# Designing a nanobody against ribosomal protein uL23

The target is bacterial large ribosomal subunit protein uL23.

Target sequence: MKNPRDIIKWPLVTEKSYSLAGENKYTFAVDPAANKIEIKKAVEELFKVKVLKINTINVKGKPVRVRNIPGHKSDRKKAIVTLKEGDKIEIFS

Starting nanobody, numbered sequentially rather than by an antibody scheme: QVQLQESGGGLVQPGGSLRLSCAASGTITDKNALGWYRQAPGKERELVASIFIADMRRYAESVEGRFTISRDNVKNTLYLQMNSLKPEDTAMYYCRDEKRGSWGQGTQVTVSS

Folding the sequences together gives this model.
């Protein structure tokens, strides 16, 4: 099993993600190859919380269309993690 | 509530190394999101590296593999180890408390032959 730190990369610190924390929902950038089961286990192990639901969002990298410089393709994945009532991750305390 | 003061900047040759420090007043914990940003003349300030709870780290693509962000919670200090420096790394470097949006005063890094 992959190290939880390799699956959960960093929390998103946007206005939307901050608002969702008030609903006990937390958004992370995650390993694009990770599935929901791996993400759930990683979050539960890393933060000692119980995860009720995982929603994932796949974000495709965009190739460079203009000649000048070769582009980099970089797929990204976000996970919105819903925690059991009473559990919290204090990312923005 | 957190005041930030950068140090460790200077003039260095291409390929060289430098370690920046950011002393924080107040308590740094694993909960604080802290980051290093840089601004070259005539350019927008850009993220270089961030460190988060559980030592999750994020790097700008241009510095990944060369820079390392870390912190020492006992000393209330954030660090940026910069290796394999390039002229493109020349900028004023700032540390930032991501939650509060507080900035340090900056430390200049100049990479020149």
């Amino acid at each position: 099993m992959k190290n939880p730190r390799d699956i959960i990369k960093w929390p998103l610190v946007t206005e939307k993600s901050y608002s969702l924390a008030g609903e006990n929902k937390y958004t992370f950038a995650v390993d694009p190859a990770a599935n929901k089961i791996e993400i759930k286990k990683a979050v539960e192990e890393l933060f000692k919380v119980k995860v009720l639901k995982i929603n994932t969002i796949n974000v495709k990298g965009k190739p460079v269309r203009v000649r000048n410089i070769p582009g980099h393709k970089s797929d990204r994945k976000k996970a919105i993690v819903t925690l059991k009532e009473g559990d919290k991750i204090e990312i923005f305390s | 509530q957190v005041q930030l003061q950068e140090s460790g900047g200077g003039l260095v040759q291409p390929g060289g190394s430098l370690r920046l420090s950011c002393a924080a007043s107040g308590t740094i914990t694993d909960k604080n999101a802290l980051g290093w940003y840089r601004q070259a003349p005539g350019k927008e300030r850009e993220l270089v590296a961030s460190i988060f709870i559980a030592d999750m780290r994020r790097y700008a693509e241009s510095v990944e593999g060369r820079f390392t962000i870390s912190r020492d919670n006992v000393k209330n200090t954030l660090y940026l180890q910069m290796n394999s420096l390039k002229p493109e790394d020349t900028a004023m470097y700032y540390c930032r408390d991501e939650k509060r949006g507080s900035w340090g005063q900056g430390t200049q890094v100049t990479v020149s032959s």

Every structure and every effect on binding described here comes from computational prediction, and none is measured.

## Design 1: D55N

With D55N, predicted affinity for the target worsens. In the starting sequence, Asp55 of the binder's CDR2 makes a backbone hydrogen bond with Arg5, in a target helix. Asparagine is similar in size but neutral, so the replacement may cost a favorable attraction to the arginine. The variant cannot be placed reliably on the target, which leaves this explanation tentative. The starting sequence remains the parent sequence, meaning the best so far and the basis for the next design.

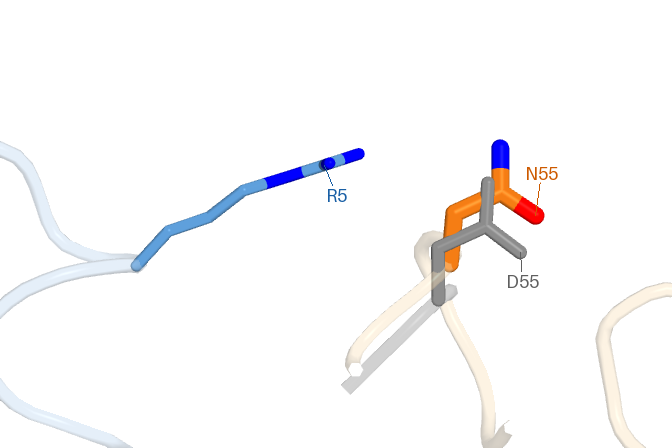
D55N beside target Arg5, with the old side chain in gray, the new one in orange and target residues in blue. Dashes in these pictures mark polar contacts in a single prediction; a bond that most other predictions lack is treated as absent in the text.

## Design 2: M56I

Once M56I is made, binding is expected to decrease relative to the parent sequence. The binder's Met56, also in CDR2, lies against target Lys9, Trp10, Pro11, Phe28 and Phe47. Isoleucine is hydrophobic too, but it is shorter and branches next to the backbone, which may suit this surface poorly. Its position on the target is uncertain, and Met56 stays.

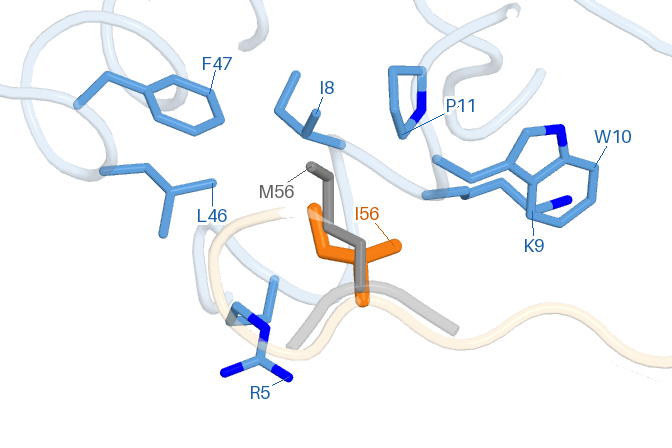
M56I laid onto the parent's pose, near target Lys9, Trp10, Pro11 and Phe47.

## Design 3: D55E+R57F+R58E

Carrying D55E+R57F+R58E, the binder is predicted to bind worse than the parent sequence. Of these CDR2 residues, Asp55 has the bond to target Arg5, Arg57 only grazes the target, and Arg58 rests on target Trp10. Arginine can stack favorably on an aromatic ring, and glutamate is a poor substitute in that role. With three replacements and no dependable bound structure, however, the cause cannot be singled out. None is kept.

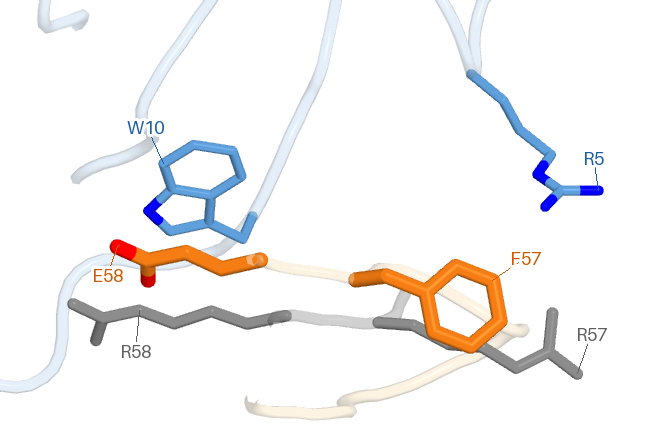
R57F and R58E, with target Arg5 and Trp10.

## Design 4: N32T+D55N+M56L

The interface after N32T+D55N+M56L is predicted to be more stable. Binder position 32, in CDR1, has no consistent target contact before or after, and Asn55 gives up the steady bond to target Arg5. Leu56 retains target Lys9, Trp10 and Pro11, adds Ile8, and leaves Phe28 and Phe47. Elsewhere, the binder's Ala33 now meets target Phe92.

Leucine branches farther from the backbone than isoleucine and may fit this strand better, but no design isolates its effect. Notice that D55N, unfavorable alone, is accommodated here. All three replacements pass into the new parent sequence.

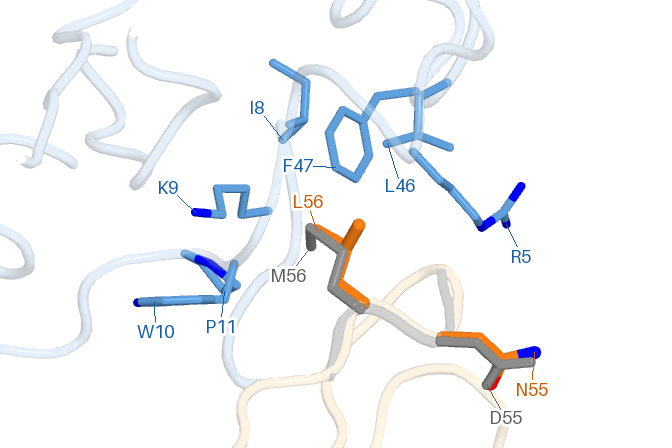
M56L and D55N, near target Arg5, Ile8, Lys9, Trp10 and Pro11.

## Design 5: A33Y

As for A33Y, the modelled binder ends up binding about as well as before. Ala33 of CDR1 touches target Phe92, whereas the larger tyrosine contacts target Val13 instead. The binder's Ala54 also picks up target Phe47. Trading one hydrophobic partner for another seems to bring little net benefit, and the parent sequence keeps Ala33.

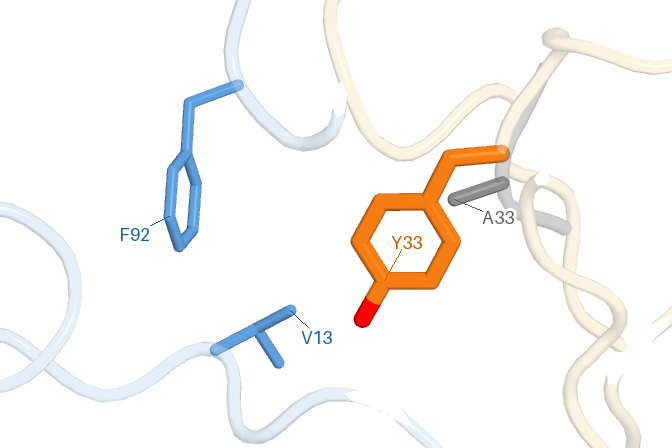
A33Y, with target Val13 and Phe92.

## Design 6: K99I

With K99I, predicted affinity falls sharply. Lys99, in the binder's CDR3, lies against Phe92 near the end of the target chain. Isoleucine could in principle offer the ring a hydrophobic partner, yet no clear binding arrangement emerges. Lysine's reach or polar tip may matter in this parent sequence, and it is retained.

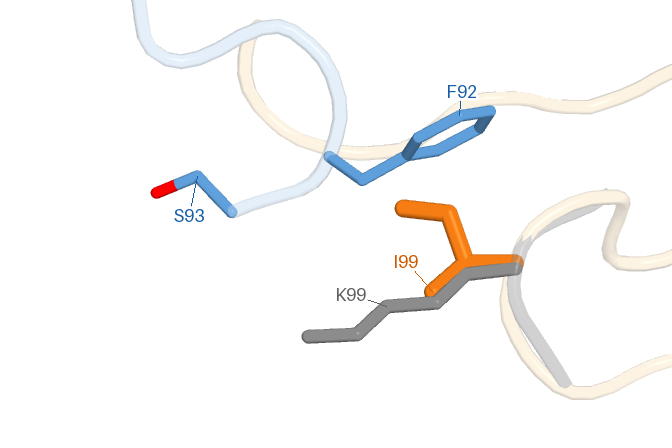
K99I laid onto the parent's pose, beside target Phe92 and Ser93.

## Design 7: K31D+R57S

Once K31D+R57S is introduced, binding is expected to decrease greatly. Lys31 of CDR1 forms a salt bridge with target Glu90 and touches Ser93, while the binder's Arg57 only brushes target Lys9 and Trp10. Aspartate would put a negative charge near Glu90, turning attraction into repulsion. That is the likelier cause, although the variant's placement is unreliable and R57S may contribute. Both replacements are dropped.

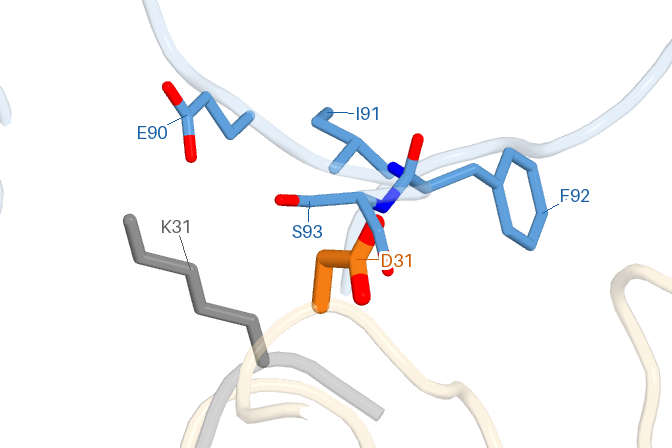
K31D laid onto the parent's pose, near target Glu90, Ile91, Phe92 and Ser93.

## Design 8: L56R

Carrying L56R, the binder is predicted to bind far worse than the parent sequence. Its Leu56 covers the target stretch from Ile8 to Pro11. Arginine would bring a long, charged side chain onto a largely nonpolar patch, close to the target's positively charged Lys9. This mismatch may be why the model finds no convincing complex. Leu56 stays.

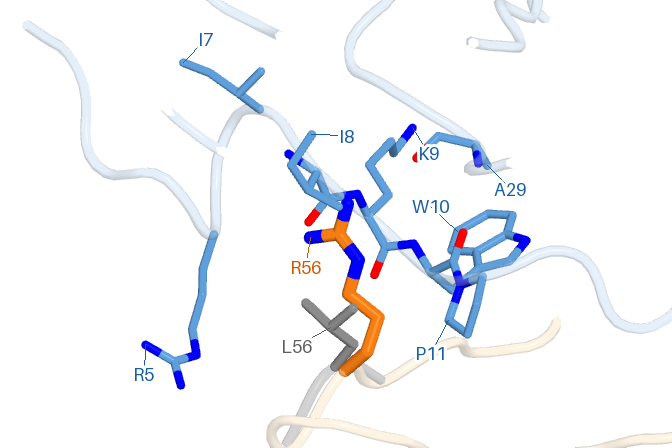
L56R laid onto the parent's pose, near target Ile8, Lys9, Trp10 and Pro11.

## Design 9: A54G

The modelled interface after A54G is less stable. Ala54 of CDR2 makes a backbone hydrogen bond with target Arg5 and sets its methyl group against Leu46, in a target helix. Glycine preserves the bond but loses the Leu46 contact, and it may also loosen the loop. Even a small nonpolar side chain therefore appears useful here, and glycine is not adopted.

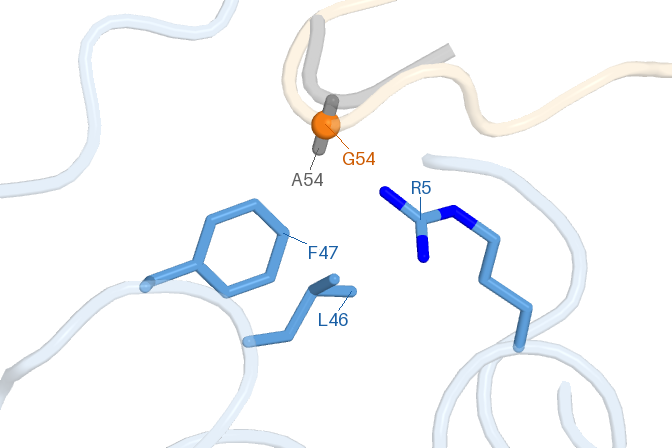
A54G, with target Arg5, Leu46 and Phe47.

## Design 10: A54L

As for A54L, the binder ends up with better predicted binding. Leucine keeps the backbone bond to target Arg5 and the contact with Leu46, and it extends to Phe47. Elsewhere, the binder's Phe52 gains target Val13, while its Ala33 loses target Phe92. Taken with the glycine result, this suggests that covering more of the hydrophobic Leu46 and Phe47 patch is favorable. Leu54 joins the parent sequence.

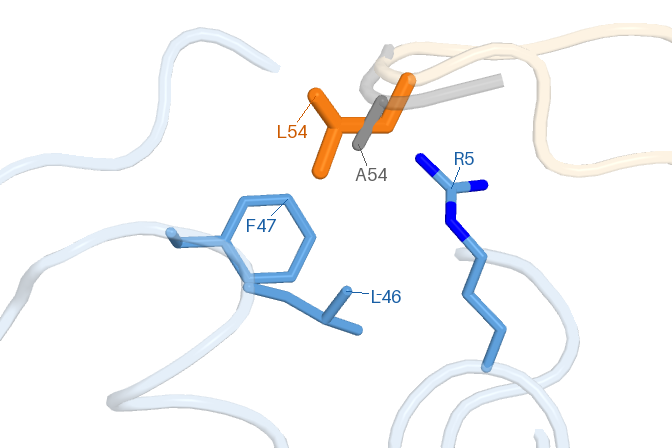
A54L, with target Arg5, Leu46 and Phe47.

## Design 11: L54I+R58Y

With L54I+R58Y, predicted affinity worsens greatly. The binder's Ile54 keeps leucine's bond to target Arg5 and its contacts with Leu46 and Phe47, and it also leans on Arg5. Tyr58 sits on target Trp10, as arginine does. The binder's Ala33 regains target Phe92, but its Ile53 loses target Phe47.

These modest shifts do not explain so large a drop. Altered branching at position 54 or the lost charge at 58 could be responsible, and neither replacement is kept.

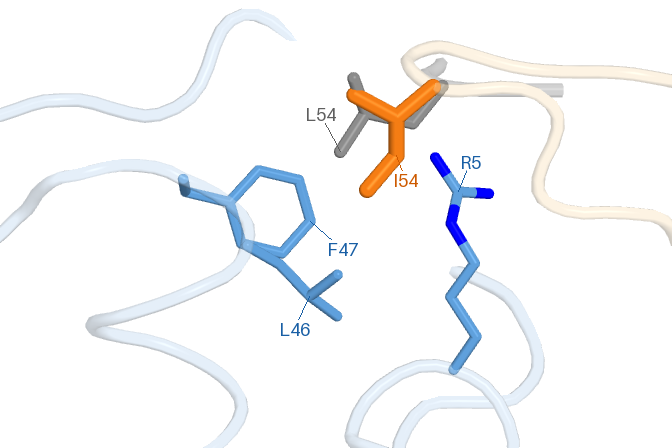
L54I, with target Arg5, Leu46 and Phe47.

## Design 12: F52Y+N55H+R58L

Once F52Y+N55H+R58L is considered, binding is expected to fall far below that of the parent sequence. In CDR2, Phe52 lies across target Trp10, Pro11 and Val13, Asn55 hardly reaches target Arg5, and Arg58 rests on Trp10. The variant has no trustworthy bound structure. It is another unfavorable design that removes Arg58, which hints at a role for that arginine, but the other replacements could also be involved. The parent sequence is unchanged.

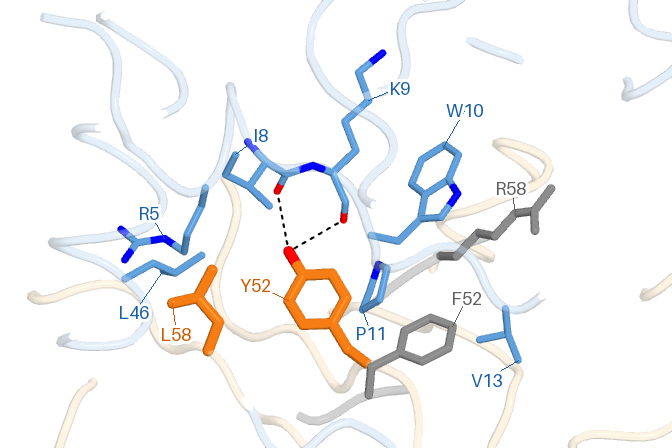
F52Y and R58L, near target Trp10, Pro11 and Val13.

## Design 13: K99V

Carrying K99V, the binder is predicted to bind much worse. In the current parent sequence, Lys99 lies against target Phe92 and hydrogen bonds to the backbone of Phe92 and Ser93. Valine's side chain cannot make those bonds, and the model no longer settles on a binding position. As with isoleucine, removing lysine with no other change seems costly. Lys99 stays.

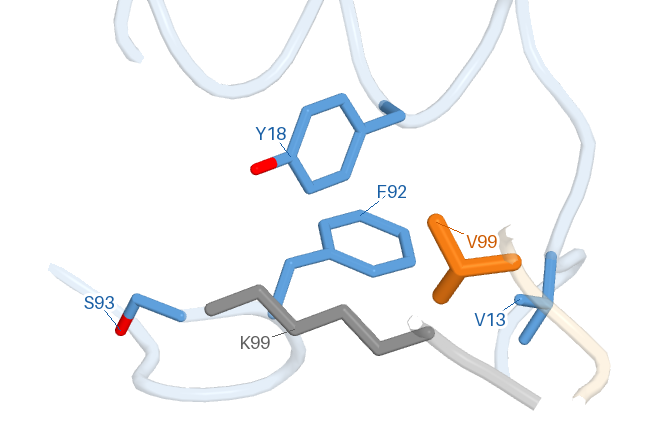
K99V, with target Val13, Tyr18, Phe92 and Ser93.

## Design 14: F52Y+L54F

The interface after F52Y+L54F is predicted to be far less stable. The binder's Phe52 normally contacts target Trp10, Pro11 and Val13, and its Leu54 covers target Leu46 and Phe47 while bonding to Arg5. A rigid ring at position 54 may be too bulky for that site. Because the variant's placement is doubtful and two residues change, this remains an inference. Neither replacement is carried forward.

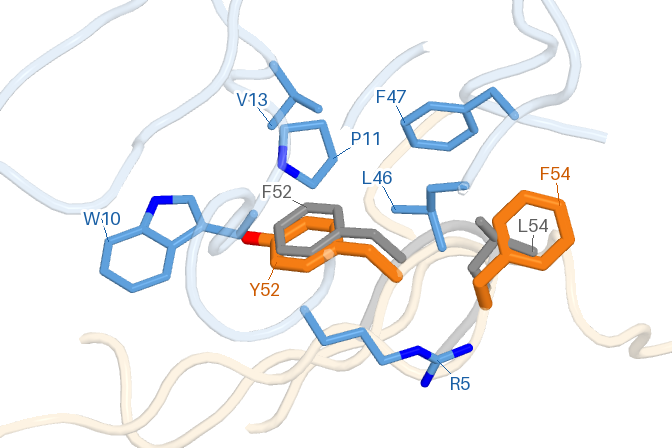
L54F and F52Y, near target Arg5, Trp10, Pro11, Val13, Leu46 and Phe47.

## Design 15: F52Y+K99V

As for F52Y+K99V, the binder ends up with far better predicted binding. Its Tyr52 contacts target Trp10, Pro11 and Val13, just as phenylalanine does. Val99 keeps the contact with target Phe92 but gives up lysine's hydrogen bonds to the target backbone.

Compare K99V alone, which is strongly unfavorable in the same parent sequence. Adding the hydroxyl at position 52 reverses that result, although the contacts do not reveal why. F52Y is never tried alone and appears in two unfavorable combinations, so the gain is best attributed to the pair. Both replacements enter the parent sequence.

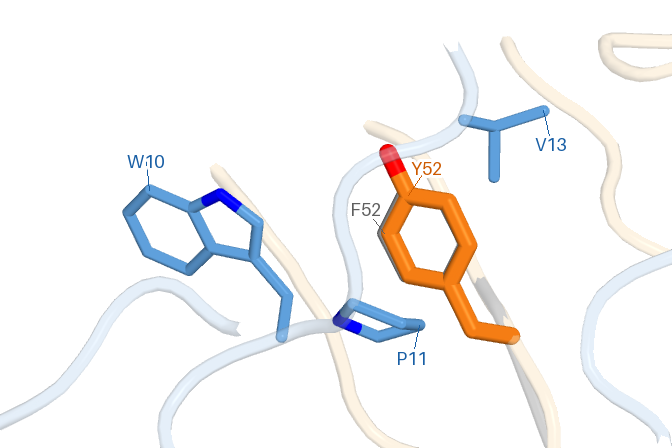
F52Y, with target Trp10, Pro11 and Val13.

## Design 16: L56E+E98F

With L56E+E98F, predicted affinity drops steeply. The binder's Leu56 now rests on target Trp10 and Pro11, while Glu98 of CDR3 only skims target Val13. The variant cannot be positioned with confidence. Glutamate probably suits the nonpolar patch poorly, echoing arginine at position 56, though the new ring at 98 may share responsibility. Both replacements are discarded.

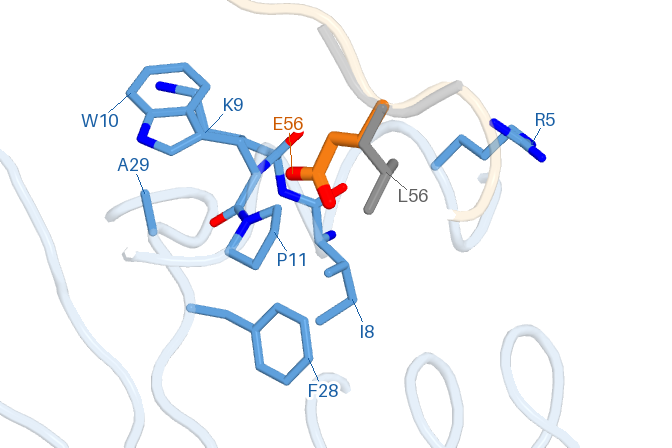
L56E laid onto the parent's pose, near target Lys9, Trp10 and Pro11.

## The final sequence

The best overall is design 15, which carries N32T+F52Y+A54L+D55N+M56L+K99V relative to the start. It is predicted to bind far better than the starting nanobody, and its interface is modelled with confidence.

Final sequence: QVQLQESGGGLVQPGGSLRLSCAASGTITDKTALGWYRQAPGKERELVASIYILNLRRYAESVEGRFTISRDNVKNTLYLQMNSLKPEDTAMYYCRDEVRGSWGQGTQVTVSS

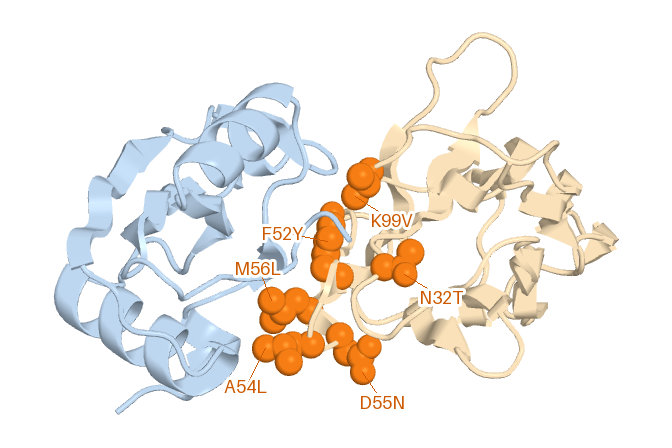
The whole final complex, with the target in pale blue, the binder in pale orange and the side chains that differ from the start as orange spheres.

## What the target wants from a binder

The predictions favor a largely hydrophobic CDR2. Around target Trp10 and Pro11, they favor an aromatic ring at binder position 52, which also reaches target Val13, along with leucine at 56 and arginine at 58. On the target's helices, the binder's Ile53 meets Phe47, while its Leu54 covers Leu46 and Phe47 and makes a backbone hydrogen bond with Arg5.

Near the end of the target chain, the predictions favor lysine at binder position 31 to pair with Glu90. Target Phe92 takes either lysine at binder position 99 or, better, valine accompanied by Tyr52.

They disfavor glycine at binder position 54, isoleucine or a charged residue at 56, and a small branched residue at 99 while position 52 is phenylalanine. Aspartate at 31, isoleucine or phenylalanine at 54, and loss of Arg58 also look risky, though these appear only in combinations. Because D55N and K99V each fare differently alone and with partners, every replacement is best judged within the sequence that carries it.